The target is a TIM barrel protein from Pseudomonas luteola.

Target sequence: MTTPRFAISQLTTTPWPLTRDLELFAHLNADIELAEMKFDKDAGKLAEQFAQLNAHGLRPVSLPPEARTIYPATSALEPADPAERAALIKATIDRFAPFCTGIPVITNTGALGQSGNEAEVWEGCIKRYRELANHAADKGLSIAIEPLSPPMMSRDSILYTFMQGMS

Starting minibinder: MTLEEVLKTVVSLLPNGKLISFDEDDGDVTVKIEVNGKELEAVAKDGEEHRVRDSDDDLSLYVYVVDGSIYISISASDYYVIIYARS

Folding the sequences together gives this model.
């Protein structure tokens, strides 16, 4: 079989259980962008889910965490504290790293709040992303900052080209 | 499978969703969809993005092309289509 030219996000089939996603994506001969919400938090069950994914011949190519952004976004306002959101992303890295390596954790800055001036918010954002990138690298993953999809871009990100600061 | 065939399949998962046309011509990528009777069309060339929404904000279509790679995203109520085609 040839190497797939396509990757499809599990967000495409958000209401579907994992097993249905795996069947469709294998049929389409697509790589898979994981969606954390489709996977169990228990390490044993997560290992079983990755075994199923591998049995379908699917290759993970990216991991958007459930806590997608450091700063709250219109699609997910809670938790409001950027430190708590960063900790959720770190926990996602820790949980998934044993089962997939060499892929980016896909994040976005979110909608930066109006507390403080823009320079302080920017510097805090850079610091948190540097810390997350170092943590991901220690676990065999990386951090990527991507533009949000069109429904969210004008409200949810001001820093879509931020990736250079992270590698 | 081709990107058009994959896109046709995944758009059909949207409520009354259809891919109306998909075209790659001279570096331009054109995507036209219909969801619940509403039509949207987006056109983007390499290095460009284009997003369109219906007047009720229930449907949006986004196309982004960079270095020959194509990102397509559709939002319809609680449903999303997200495809990344690598060059």
């Amino acid at each position: 079989m040839t190497t797939p030219r396509f990757a499809i996000s599990q967000l495409t089939t958000t209401p579907w259980p994992l097993t249905r996603d795996l069947e469709l994506f294998a049929h389409l001969n697509a790589d898979i962008e994981l969606a954390e919400m489709k996977f169990d938090k228990d390490a044993g069950k997560l290992a079983e889910q990755f075994a199923q994914l591998n049995a379908h011949g699917l290759r993970p190519v990216s991991l958007p965490p459930e806590a997608r952004t450091i700063y709250p976004a219109t699609s997910a306002l809670e938790p409001a504290d950027p430190a708590e959101r960063a900790a959720l992303i770190k926990a996602t890295i820790d949980r998934f790293a044993p089962f997939c390596t060499g892929i980016p954790v896909i994040t976005n800055t979110g909608a930066l709040g109006q507390s403080g001036n823009e320079a302080e918010v920017w510097e805090g954002c850079i610091k948190r992303y540097r810390e997350l990138a170092n943590h991901a690298a220690d676990k065999g993953l990386s951090i990527a900052i991507e533009p949000l999809s069109p429904p969210m871009m004008s409200r949810d990100s001001i820093l879509y080209t931020f990736m250079q600061g992270m590698s | 499978m081709t990107l058009e065939e994959v896109l046709k399949t995944v758009v059909s998962l949207l409520p009354n969703g259809k891919l109306i046309s998909f075209d790659e011509d001279d570096g331009d990528v054109t995507v036209k969809i219909e969801v619940n009777g509403k039509e949207l069309e987006a056109v983007a060339k390499d290095g460009e993005e284009h997003r369109v929404r219906d007047s009720d904000d229930d449907l949006s279509l986004y196309v982004y092309v960079v270095d020959g790679s194509i990102y397509i995203s559709i939002s319809a109520s609680d449903y999303y289509v997200i495809i990344y085609a690598r060059s």

Nothing here has been tested at the bench: all structures and effects on binding are computed.

## Candidate 1

Binder L13, in helix 1, rests on target W16, while R51 and Y62 lie against target P150. What do L13→I, R51→N and Y62→F do?

Result: The set is computed to be neutral, so the starting design remains the template. The binder shifts, losing both P150 contacts, while I13 reaches target T13 as well as W16. Isoleucine appears to preserve leucine's hydrophobic role.

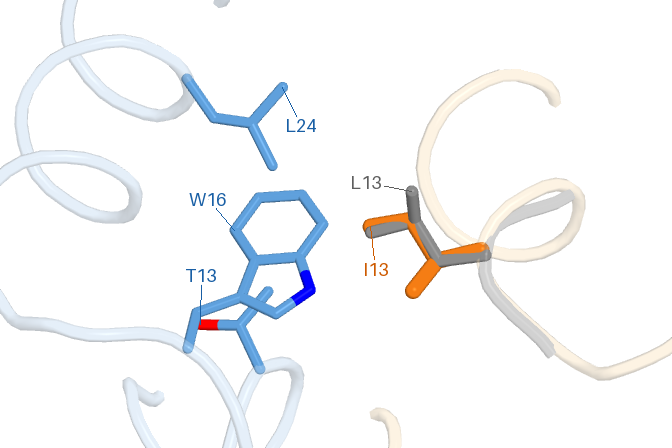
L13→I beside target T13, W16 and L24, with the old side chain gray, the new one orange and the target blue. Here and below, any dashes link polar atoms that lie close in one sampled model; some don't hold up in repeat predictions, and the text doesn't count them.

## Candidate 2

Binder I82, in strand 7, packs against target S9 and hydrogen-bonds through its backbone to S9 and T12. E49 grazes target M153, and Y71 has no stable contact. How do E49→V, Y71→F and I82→F fare?

Result: They are computed to be unfavorable. No reliable binding mode emerges; a rigid ring at 82 may crowd the paired strands.

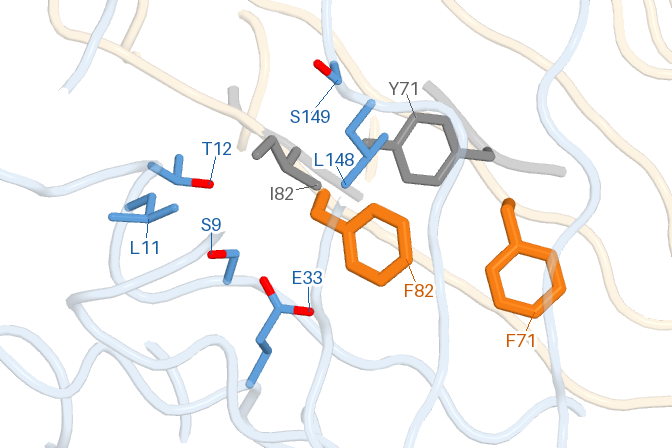
I82→F and Y71→F, with target S9, L11, T12 and L148.

## Candidate 3

Binder V66 makes no lasting contact, and Y80 brushes target L11 and T12. What if I82→F comes with V66→S and Y80→K?

Result: This too is computed to be unfavorable, with no dependable placement. The shared F82 is a suspect, though never tested alone.

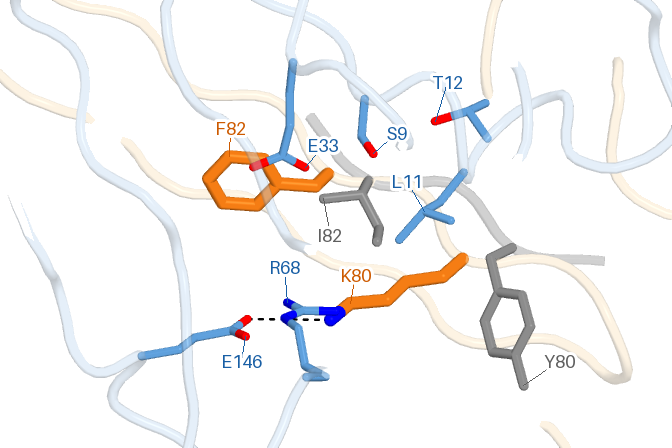
I82→F and Y80→K, with target S9, L11, T12 and E33.

## Candidate 4

Binder L3 packs against target F6, Y84 shares a backbone hydrogen bond with target A7, and S55 has no regular partner. What follows from L3→F, S55→D and Y84→F?

Result: Computed to be strongly favorable, this candidate becomes the template. F3 stays on target F6, and D55 finds no partner. F84 keeps the bond and now packs against target A7, E33 and V61, perhaps settling more easily without a hydroxyl to bury. Binder V10 and I83 also gain packing, on target T12 and I8 respectively. No single substitution can claim the credit.

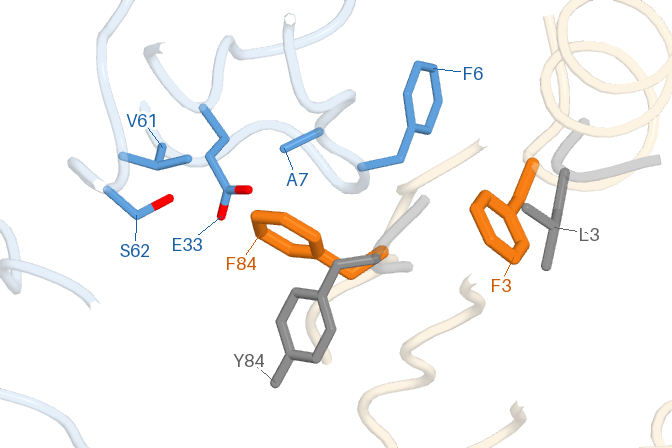
Y84→F and L3→F, with target F6, A7, E33 and V61.

## Candidate 5

Binder L13 still meets target W16, and I82 now also packs against target L11. Does the template accept L13→M with I82→F?

Result: The pair is computed to be strongly unfavorable, and the binder cannot be placed with confidence. F82 is again the likely obstacle, although flexible M13 may contribute.

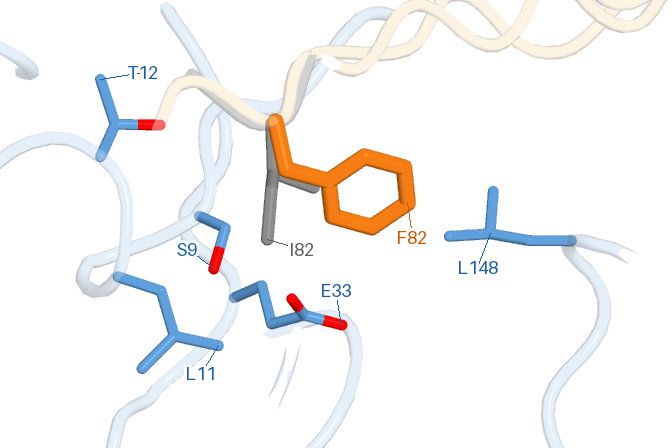
I82→F, with target S9, L11 and T12.

## Candidate 6

Binder T9 sits on target L28, A85 skims target R5 and F6, and V65 lacks a stable contact. What comes of T9→V, V65→A and A85→M?

Result: The combination is computed to be favorable and is the new template. In a shifted pose, V9 retains L28, M85 packs against target P4 and F6, and A65 gains nothing. Valine's nonpolar surface and methionine's reach plausibly suit these hydrophobic partners.

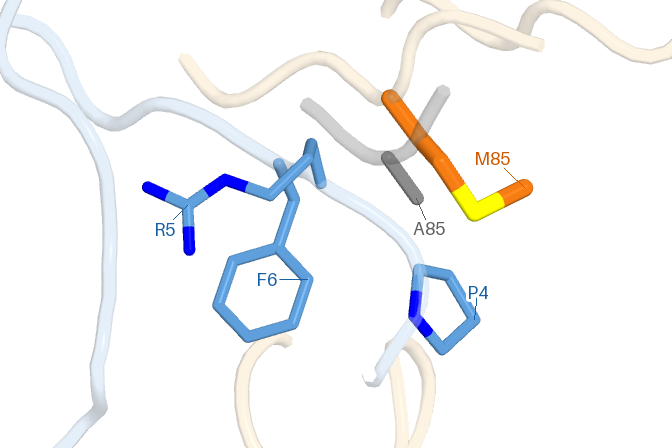
A85→M, with target P4, R5 and F6.

## Candidate 7

Binder R51 now has no lasting contact, Y71 grazes target P150, and Y80 brushes target L11 and T12. How about R51→H, Y71→F and Y80→M?

Result: The effect is computed to be neutral, leaving the template unchanged. As the binder moves, H51 settles on P150, M80 on L11, and F71 loses touch. These contacts seem peripheral.

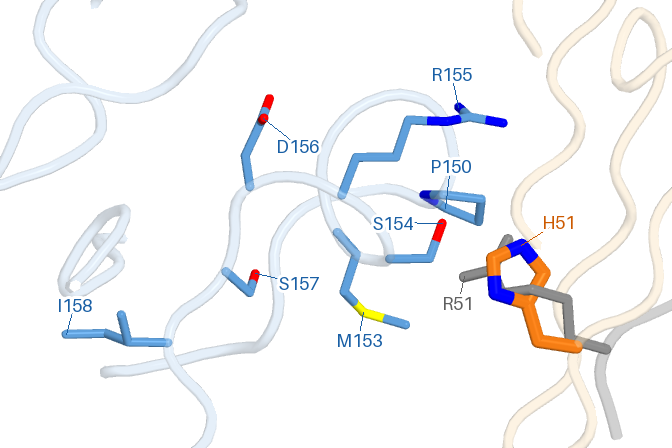
R51→H, with target P150, M153 and R155.

## Candidate 8

Binder M1 lies on target L28, and V6 on target F6 and L28. What happens with M1→R and V6→A?

Result: The pair is computed to be favorable and is carried forward as the template. R1 hydrogen-bonds to target H27 and packs against H27 and L28, while A6 keeps only target F6. Arginine offers both a greasy stem and a polar tip, and alanine may make room for the accompanying shift.

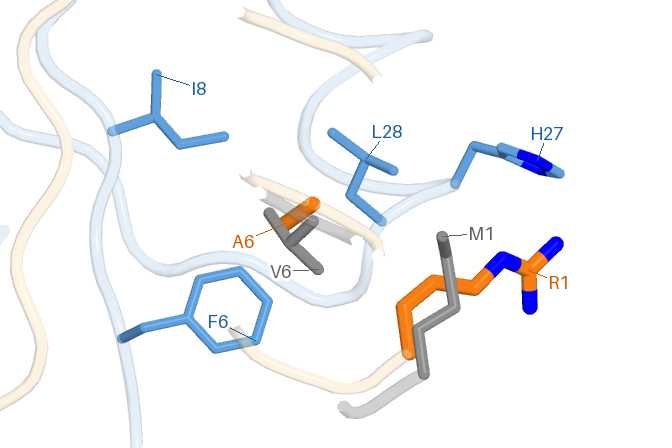
M1→R and V6→A, with target F6, H27 and L28.

## Candidate 9

Binder R1 holds target H27 and L28, V10 meets target I8 and T12, and I82 lies along target S9, L11 and T12. What do R1→N, V10→F and I82→L bring?

Result: Together they are computed to be strongly unfavorable. F10 adds target T13, L24, F25 and L28, but N1 loses the H27 bond, L82 loses L11, and binder V9 leaves L28. The large ring may displace the helix despite its extra contacts.

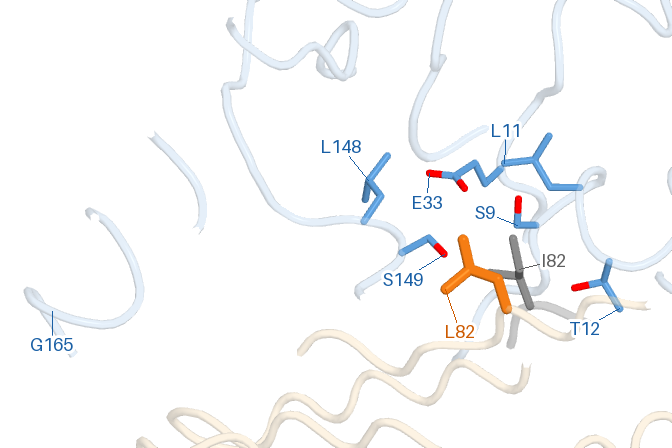
I82→L, with target S9, L11 and T12.

## Candidate 10

Binder M85 covers target P4 and F6, while Y71 has no regular partner. What is the effect of Y71→F and M85→P?

Result: It is computed to be strongly unfavorable. F71 gains nothing, and P85 only skims target R5 and F6, though binder I83 and R86 pick up packing. Proline lacks methionine's reach and probably distorts the strand.

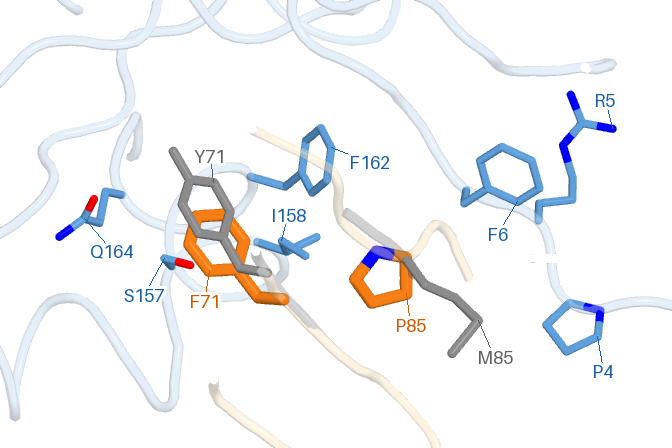
Y71→F and M85→P, with target P4, R5, F6 and F162.

## Candidate 11

Binder L13 rests on target W16; E49 and I70 make no stable contact. Where do L13→A, E49→S and I70→P lead?

Result: The change is computed to be strongly unfavorable. The pose moves, and none of the new residues engages the target. Alanine seems too short for W16, and proline may disrupt strand 6.

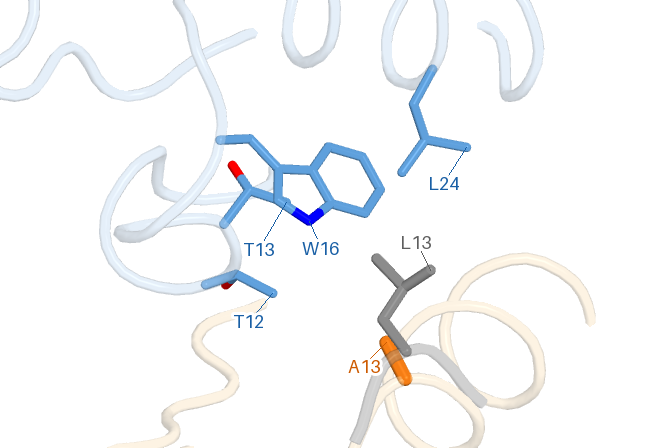
L13→A, with target T13, W16 and L24.

## Candidate 12

Binder V81 packs against target T12, L13 against target W16, and S73 has no consistent contact. What about L13→S, S73→A and V81→Y?

Result: Computed to be strongly unfavorable, this candidate has no trustworthy binding mode. Serine removes hydrophobic surface, while tyrosine may be too bulky beside T12.

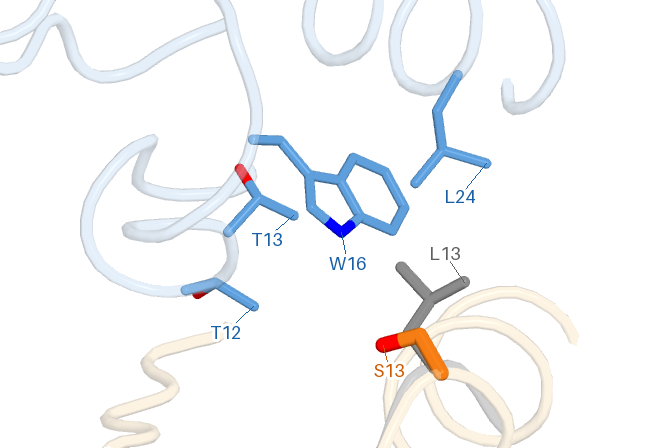
L13→S, with target T12, T13 and W16.

## Candidate 13

In binder strand 7, Y80 brushes target L11 and T12, I83 meets target I8, and F84 covers target A7, E33 and V61. How do Y80→Q, I83→Y and F84→V play out?

Result: The trio is computed to be strongly unfavorable. Q80 loses contact, V84 merely grazes A7, and binder M85 leaves target P4 and F6. Y83 now bonds to target S9 and T12, the usual partners of position 82, suggesting that the strand slips out of register.

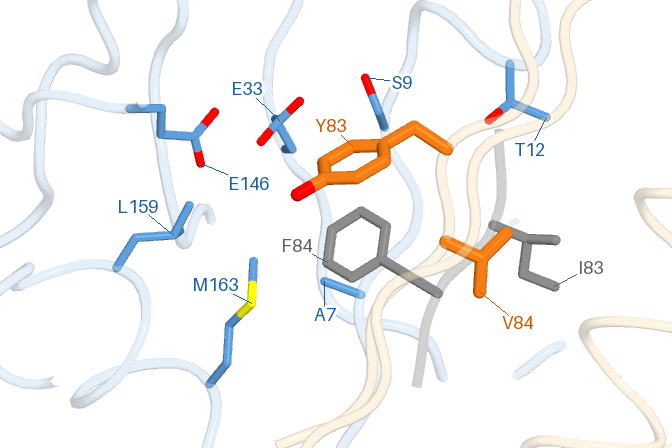
F84→V and I83→Y, with target A7, S9, T12 and E33.

## Candidate 14

Binder Y71 has no lasting contact, Y80 skims target L11 and T12, and I82 packs against target S9 and L11. What do Y71→L, Y80→M and I82→M change?

Result: The outcome is computed to be neutral, and the template stands. L71 gains nothing. M82 keeps the backbone bonds but loses L11, which M80 picks up, perhaps in compensation. The pose shifts, with binder I83 gaining target F6 and R86 losing its bond to target R5.

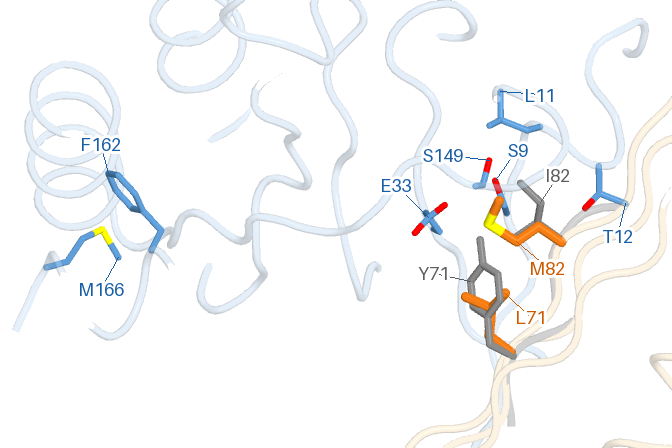
I82→M and Y71→L, with target S9, L11, T12 and F162.

## Candidate 15

Binder I83 lies against target I8, while Y62 no longer has a stable partner. What follows from Y62→N and I83→D?

Result: The pair is computed to be strongly unfavorable, with no reliable placement. Burying aspartate's charge against isoleucine is probably costly.

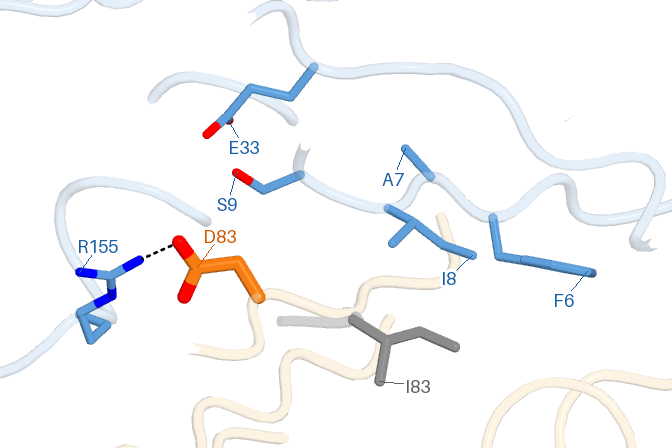
I83→D, with target F6, I8 and S9.

## Candidate 16

Binder E49 lacks a regular contact, Y80 grazes target L11 and T12, and M85 covers target P4 and F6. How do E49→F, Y80→I and M85→E compare?

Result: They are computed to be unfavorable. In a shifted pose, F49 brushes target S149 and I80 packs against L11, but E85 retains only F6. A carboxylate likely suits this nonpolar patch poorly.

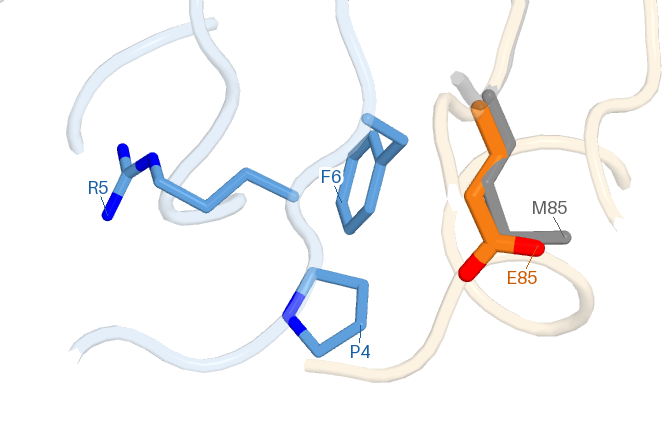
M85→E, with target P4, R5 and F6.

## Candidate 17

Binder R1 bonds to target H27, A6 meets target F6, and L13 meets target W16. What comes of R1→K, A6→L and L13→F?

Result: The set is computed to be strongly unfavorable, and the binder's position becomes uncertain. Two larger side chains may crowd the helix face, and lysine may not reproduce arginine's bond.

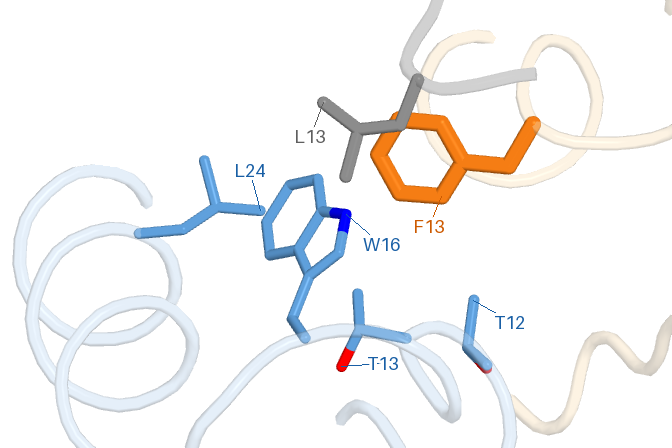
L13→F, with target T13, W16 and L24.

## What the target wants

Candidate 8 is the best overall, with a confidently modelled interface and far better predicted binding than the start. It carries M1→R, L3→F, V6→A, T9→V, S55→D, V65→A, Y84→F and A85→M.

Final sequence: RTFEEALKVVVSLLPNGKLISFDEDDGDVTVKIEVNGKELEAVAKDGEEHRVRDDDDDLSLYVYAVDGSIYISISASDYYVIIFMRS

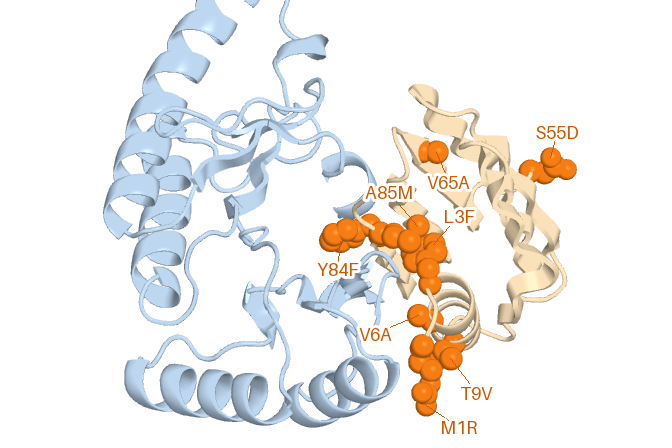
The final complex, with the target pale blue, the binder pale orange and the substituted side chains as orange spheres.

The predictions favor a binder strand paired with the target's backbone, through bonds from binder I82 to target S9 and T12, F84 to A7, and R86 to R5. Its side chains are hydrophobic: valine at 81, isoleucine or perhaps methionine at 82, isoleucine at 83, phenylalanine at 84 and methionine at 85.

Alongside it, they favor a closely fitted helix, with binder F3 and a small A6 on target F6, V9 on target L28, V10 on target I8 and T12, and leucine or isoleucine at 13 on target W16. Just before the helix, binder R1 adds a hydrogen bond to target H27.

Since substitutions always come in groups, individual preferences remain inferences. The predictions argue against aromatic rings at binder positions 10, 13 and 81–83, small residues at 13 or 84, acidic residues at 83 or 85, and proline within the strands.